Shaping a minibinder for nucleoid-associated protein DD381_08185

The target is the nucleoid-associated protein DD381_08185 from Lentisphaerota, or possibly one domain of it.

Target sequence: MFGKMGEMGGMLKKVYEMKKDMEKIKEELLNSEVKGSFGASVEVIATGGMKLKSIKIAPEIIKQGNTQEVEDMVLSAVNNALEEAKKMAQSKMSVLTGGINIPGLF

Starting binder: NKEEEKARKLVRKVERKIEKLKRKIESGDSEDLDILDDFWDILEEMIDIEEEFPDDPEADAKLDKFLEKVQALFAKFIKKLQ

The two are predicted to dock like this:
Amino acid sequence: MFGKMGEMGGMLKKVYEMKKDMEKIKEELLNSEVKGSFGASVEVIATGGMKLKSIKIAPEIIKQGNTQEVEDMVLSAVNNALEEAKKMAQSKMSVLTGGINIPGLF
Amino acid sequence: NKEEEKARKLVRKVERKIEKLKRKIESGDSEDLDILDDFWDILEEMIDIEEEFPDDPEADAKLDKFLEKVQALFAKFIKKLQ
Repeated sequence: MFGKMGEMGGMLKKVYEMKKDMEKIKEELLNSEVKGSFGASVEVIATGGMKLKSIKIAPEIIKQGNTQEVEDMVLSAVNNALEEAKKMAQSKMSVLTGGINIPGLF
Repeated sequence: NKEEEKARKLVRKVERKIEKLKRKIESGDSEDLDILDDFWDILEEMIDIEEEFPDDPEADAKLDKFLEKVQALFAKFIKKLQ
């Protein structure tokens, strides 16, 4: 057992380290959140994984009863949140990879 | 023999995944998290092959080459983020 790992330790070690780096990057992205909004009317929270976590709509907008307006406001806030999430993810990925040792770069 | 044939099949599967990942990175059409997942999957399969077939020198040689390719692709991916 230990002899086999010793003979292939260099390659396996590099692969395990690279997996660890990938997992760290993914965890940071999934745990990162940004806010998109349409004024004070709609707030959307998105993650670095490009998933929406929550949508909050001001009650006064709902009371107005204009379904199309609400849909337009939500769509705008969602697109804003996803754009902010993309920017944040790219920024974090650059920082995380700039600090992570990347083995065997040619 | 059966063990060698199984190893060759798994090695070819990893090779195909590496080529597919290369095309995804070069096209720019895939989301960054999808690309990270593909790297993870490839690395996991390489570990599985080495652990299942530790005394297969042909598989070992292929996996060493795959590691070089994966590292180069990762560097290319990181460069595109800048």

The target's site includes a helical stretch from Met11 to Leu30, rich in methionine and lysine, along with helical Gln90, Met93 and Ser94 and loop residues Gly49 and Leu96 to Gly99. The 82-residue binder faces it with its second and third helices.

All structures and outcomes here are computed, not measured, so every verdict on binding is a prediction. Each variant is compared with the template, the best design so far. Edited residues belong to the binder, and the residues they touch belong to the target.

Would P54K+F74M tighten or loosen the grip on the target? Pro54 touches Lys4, and Phe74 rests against Met18, Met22 and Ile102.

Result: Neither, the prediction suggests, and the starting design remains the template. Lys54 finds no steady partner, while Met74 keeps Met22 and Ile102. A flexible hydrophobic chain seems an adequate substitute for the ring.

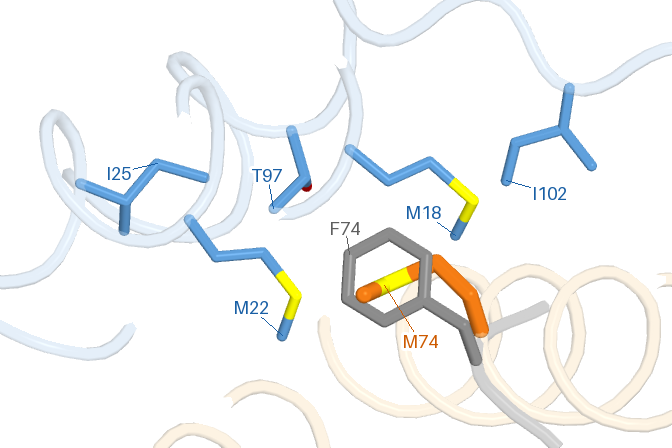
F74M near target Met18, Met22 and Ile102, with the old side chain gray, the new one orange and target residues blue. Each close-up shows one of several predicted models, with close polar atoms joined by dashes; only those that persist from model to model count as bonds in the text.

True or false: L33T+L67F+A75V would boost affinity. Leu33 meets Lys26 and Gly49, Leu67 lies against Met11, Lys14 and Val15, and Ala75 touches Leu105.

Result: False; predicted affinity stays level. Thr33 shifts to Leu29, Phe67 adds Met18 and Val75 adds Ile102, but binder Leu63 loses Met11. Gains and losses may cancel.

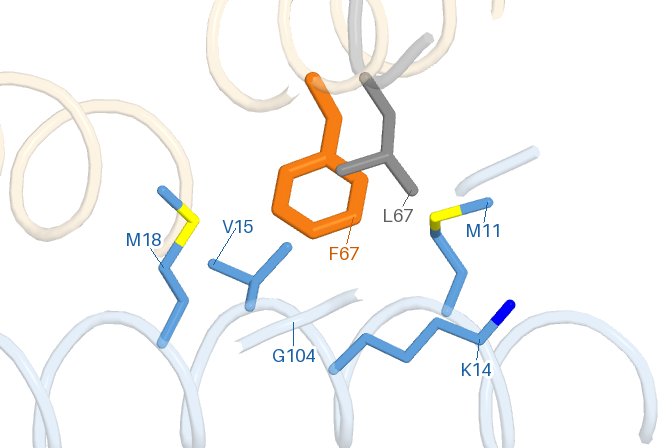
L67F beside target Met11, Lys14, Val15 and Met18.

Does L43V+E51V+P54A make a weaker binder? Leu43 sits against Val15, Met18 and Lys19, Glu51 hydrogen-bonds to Tyr16, and Pro54 touches Lys4.

Result: Yes, weaker in the prediction, with no reliable bound arrangement. Shortening the central Leu43 could leave a hydrophobic gap, though the other edits may contribute.

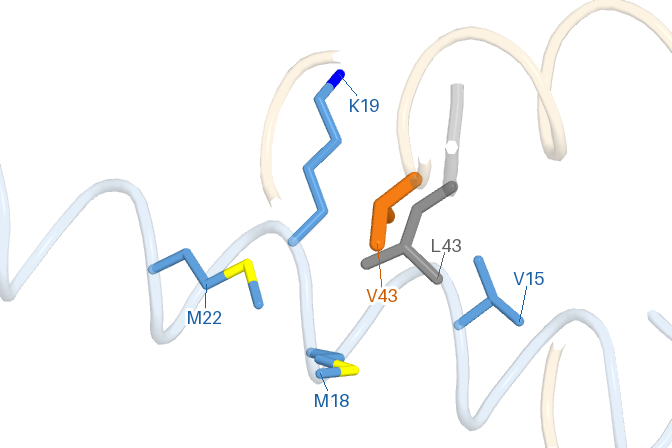
L43V with target Val15, Met18, Lys19 and Met22.

Suppose L36M+E44L+A75G were present. Would this be a poorer binder? Leu36 grazes Met22, Ile25, Leu29 and Met93, Glu44 brushes Lys19, and Ala75 touches Leu105.

Result: Yes, it is predicted to be poorer. The complex is too uncertain for contacts to explain why, although glycine generally destabilizes helices.

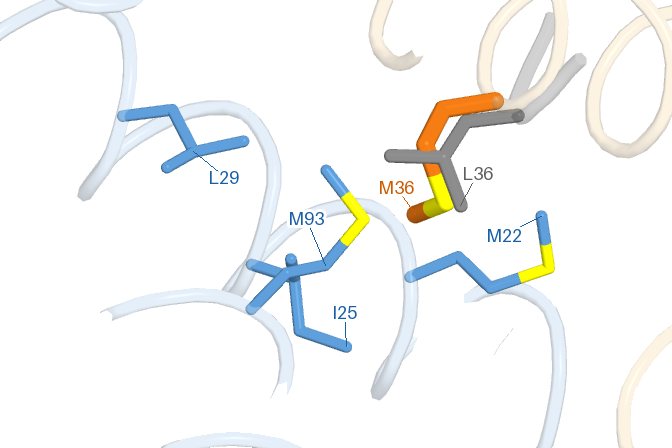
L36M among target Met22, Ile25, Leu29 and Met93.

If the template acquires W40I+E68K, which way does binding move? Trp40 leans on Lys19 and Glu23, while Glu68 has no steady target contact.

Result: Upward, by a large predicted margin, and this becomes the template. Ile40 contacts Met22 and Glu23, binder Leu36 settles against Met22 and Lys26, and binder Asp37 nestles against Lys26. A compact hydrophobic residue may let the helix seat better than tryptophan does. Lys68 makes no steady contact, but its share cannot be separated.

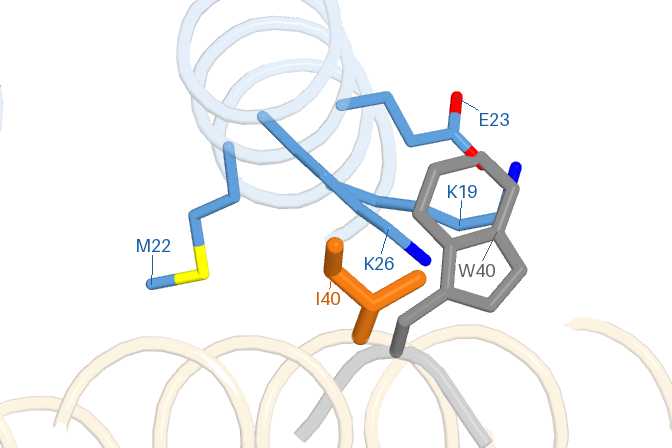
W40I facing target Lys19, Met22, Glu23 and Lys26.

Does E44Q+L81M give the target a stronger partner? Glu44 now forms a salt bridge with Lys19, and Leu81 contacts Gln90 and Met93.

Result: No, an equivalent one as modelled, so the template stands. Gln44 hydrogen-bonds to Lys19, while Met81 keeps both neighbors and adds a backbone hydrogen bond to Gln90. A neutral partner apparently serves Lys19 about as well as a charged one.

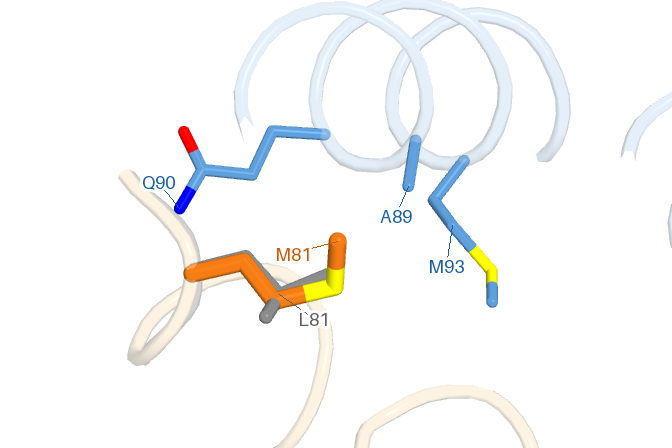
L81M beside target Ala89, Gln90 and Met93.

Would F39Q+Q71I+I78V tighten or loosen the grip? Phe39 touches Met22, Gln71 touches Met18, and Ile78 spans Met93, Ser94 and Thr97.

Result: Loosen it, according to the prediction. Gln39 and Ile71 keep the same partners, but Val78 retains only Thr97. Binder Leu43 also loses Met22, and binder Phe74 loses Leu96. Thinner hydrophobic cover around Met22 is one possible cause.

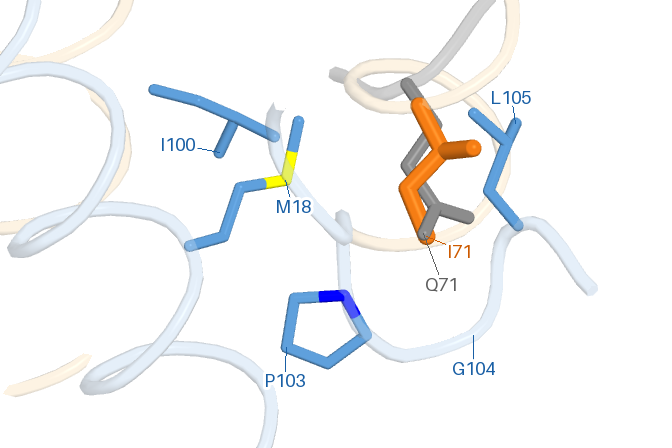
Q71I near target Met18, Ile100 and Pro103.

True or false: E51K+F77H would boost affinity. Glu51 has no steady partner in this template, and Phe77 rests on Met93.

Result: False; computed affinity holds level. Lys51 is likewise unengaged, and His77 still meets Met93. That edge seems to tolerate a more polar ring.

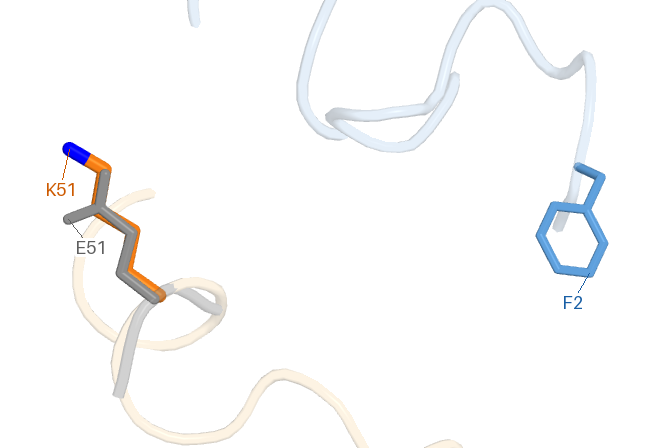
E51K with target Phe2.

Does L67F+L81M make a weaker binder? Leu67 contacts Met11, Lys14 and Val15, and Leu81 contacts Gln90 and Met93.

Result: No, predicted binding is essentially unchanged. Phe67 again reaches Met18, and Met81 again hydrogen-bonds to Gln90 through the backbone. However, binder Met46, Leu63 and Gln71 lose Val15, Met11 and Met18 respectively, so the ring may simply displace its neighbors.

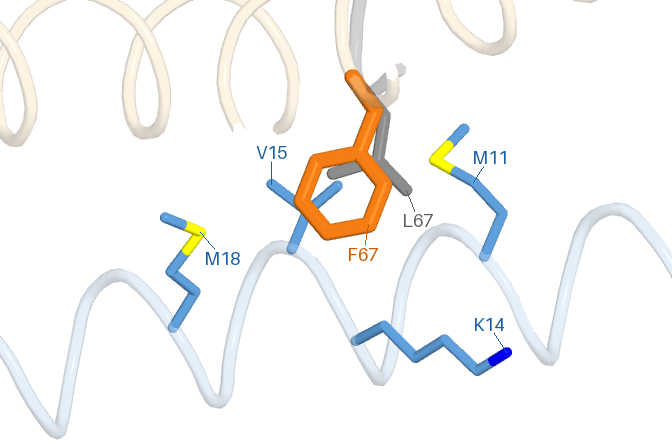
L67F against target Met11, Lys14, Val15 and Met18.

Suppose L33K+E50A were present. Would this be a poorer binder? Leu33 only skims Lys26, Leu29, Leu30, Gly49 and Met93, while Glu50 touches Leu12.

Result: Yes, a poorer one is expected. Lys33 contacts Leu30 and Ala50 keeps Leu12, but binder Leu36, Leu67 and Phe74 lose Met22, Met11 and Leu96 respectively. A positive charge among leucines and near target Lys26 might unsettle the fit.

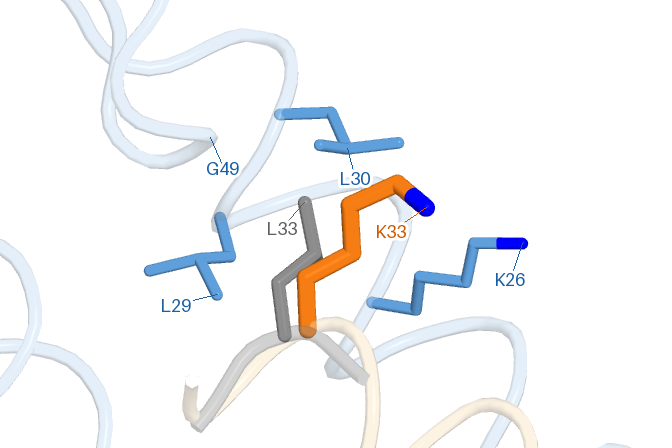
L33K near target Lys26, Leu29, Leu30 and Gly49.

With L36I+I40D+L81Q, which way does binding move? Leu36 touches Met22, Lys26 and Met93, Ile40 touches Met22 and Glu23, and Leu81 touches Gln90 and Met93.

Result: Downward, in the prediction. Asp40 forms a salt bridge with Lys19, but leaves Met22 and sits near the like-charged Glu23. Ile36 trades Lys26 and Met93 for Ile25, while Gln81 keeps its neighbors. The salt bridge probably cannot repay the lost packing and the repulsion.

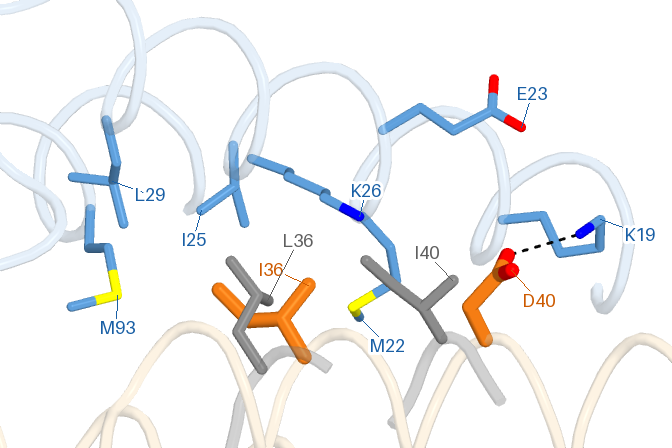
L36I and I40D with target Lys19, Met22, Glu23, Ile25 and Lys26.

Does F74L+K79L give the target a stronger partner? Phe74 now lies against Met22, Leu96 and Thr97, and Lys79 has no steady contact.

Result: No, a comparable one is predicted. Leu74 keeps Met22 and Leu96, and Leu79 stays unengaged. As with methionine earlier, the aromatic ring at 74 looks dispensable.

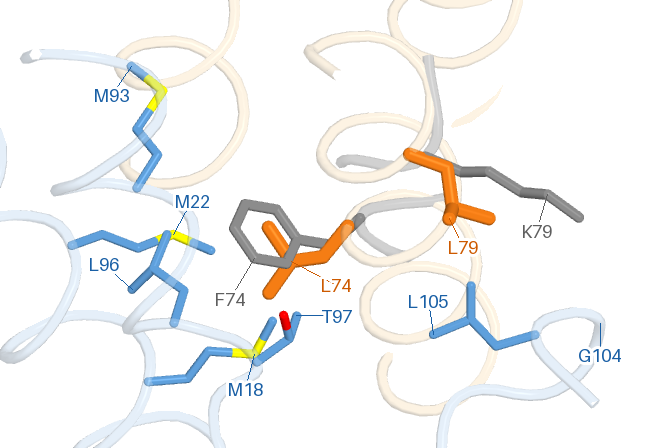
F74L and K79L with target Met18, Met22, Leu96 and Thr97.

Would F39H+I40R+K79Y tighten or loosen the grip? Phe39 and Ile40 both contact Met22, Ile40 also meets Glu23, and Lys79 has no steady partner.

Result: Loosen it, as modelled. His39 and Arg40 keep those contacts, Arg40 adds a salt bridge to Glu23, and Tyr79 remains unengaged. Binder Glu44, though, ends up near the like-charged Glu23. Once more, polar groups may be poor company for Met22.

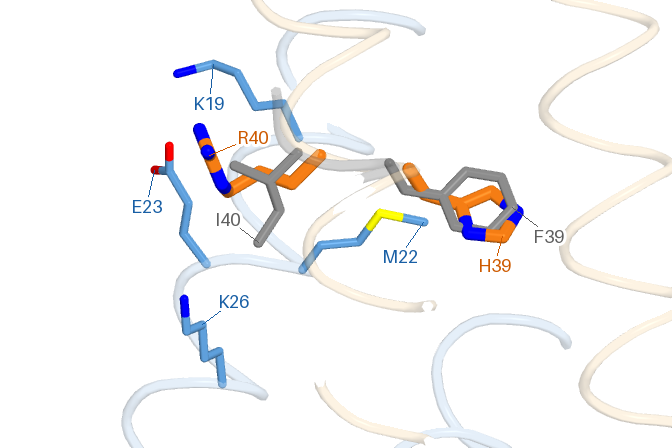
I40R and F39H beside target Lys19, Met22, Glu23 and Lys26.

True or false: E44S+D64E would boost affinity. Glu44 makes its salt bridge with Lys19, and Asp64 just brushes Met11.

Result: False; predicted affinity stays about the same. Ser44 touches Lys19 without the bridge, and the longer Glu64 reaches Met8 and Met11. Either the bridge matters little or the new contacts compensate.

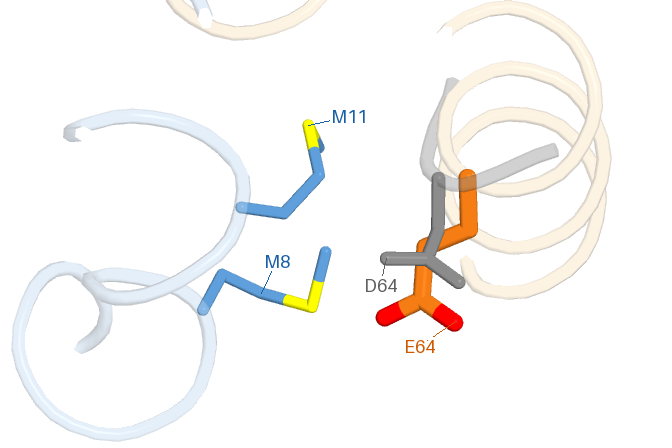
D64E near target Met8 and Met11.

Does K20R+E44Q+F74N make a weaker binder? Lys20 has no steady contact, Glu44 pairs with Lys19, and Phe74 touches Met22, Leu96 and Thr97.

Result: No, a stronger one is predicted, and it becomes the template. Asn74 fits against Met18 and Met22 and hydrogen-bonds to the backbone of Leu96. Gln44 hydrogen-bonds to Lys19, and Arg20 stays unengaged. Since E44Q appeared earlier in a level variant, an amide satisfying the loop's backbone is the likeliest explanation, though F74N is never tested alone.

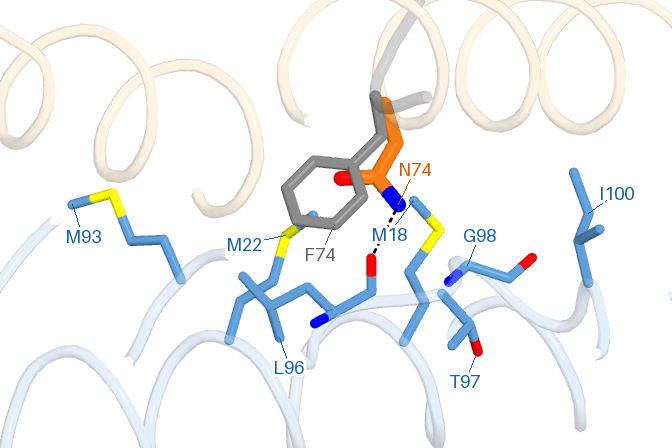
F74N among target Met18, Met22, Leu96, Thr97 and Gly98.

Suppose E15Q+I78V were present. Would this be a poorer binder? Glu15 has no steady contact, and Ile78 now touches Ser94.

Result: No, it is expected to be about as good, and the template stands. Gln15 stays unengaged, while Val78 keeps Ser94 and adds Leu96. In this template, the smaller side chain seems sufficient.

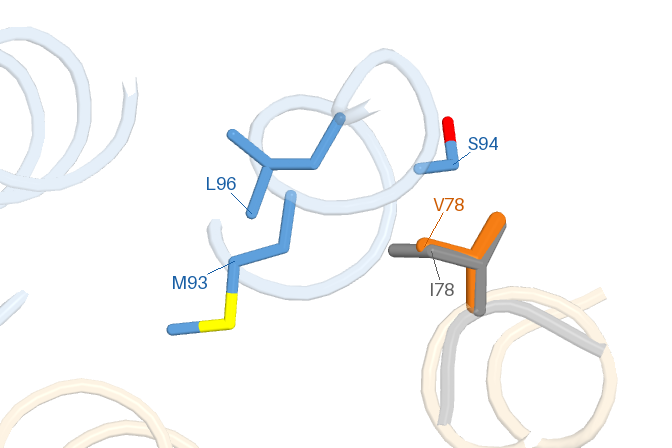
I78V beside target Met93, Ser94 and Leu96.

If the template acquires I47W+Q71L, which way does binding move? Ile47 sits against Leu12, Val15 and Tyr16, and Gln71 now hydrogen-bonds to the backbone of Gly98.

Result: Downward, by the prediction. Trp47 keeps Tyr16 but trades Leu12 and Val15 for Met5 and Met8. Leu71 touches Met18 and cannot make the side-chain hydrogen bond, and binder Asn74 loses its bond to Leu96. Excess bulk at 47, release of the loop, or both could be responsible.

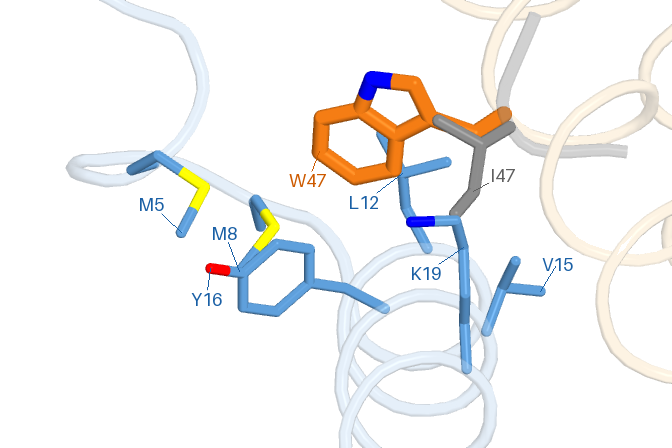
I47W with target Met5, Met8, Leu12, Val15 and Tyr16.

The best design overall carries K20R+W40I+E44Q+E68K+F74N. It is predicted to bind far better than the start, with a confidently modelled interface.

Final binder: NKEEEKARKLVRKVERKIERLKRKIESGDSEDLDILDDFIDILQEMIDIEEEFPDDPEADAKLDKFLKKVQALNAKFIKKLQ

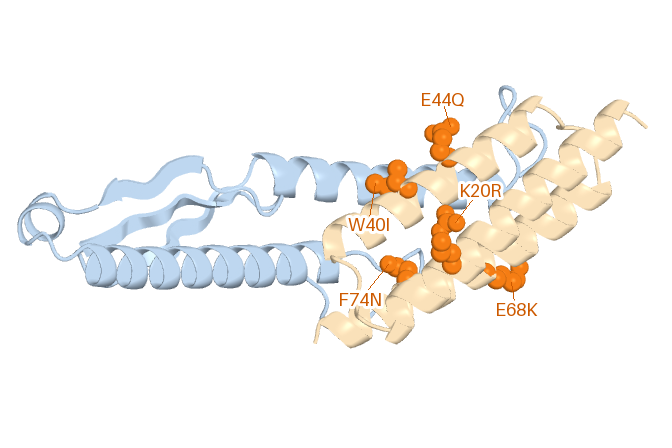
The final complex, with the target pale blue, the binder pale orange and side chains that differ from the start as orange spheres.

What does this target want? The predictions favor a hydrophobic face along its methionine-rich helix. Binder Leu36, Phe39 and a compact Ile40 surround target Met22, while binder Leu43, Met46, Ile47, Leu63, Leu67 and Val70 cover the stretch from target Met11 to Lys19. Binder Phe77 and Leu81 cover target Met93 and tolerate some substitution.

Polar groups are favored where they have specific partners: binder Asp37 with target Lys26, binder Gln44 with target Lys19, and the amides of binder Gln71 and Asn74 with the backbone of target Gly98 and Leu96.

The predictions argue against tryptophan or charge at binder position 40, polar replacements at 39, lysine at 33, shrinking 43, enlarging 47 and hydrophobic replacements at 71. Each of these comes from variants with several edits, so the individual blame remains an inference.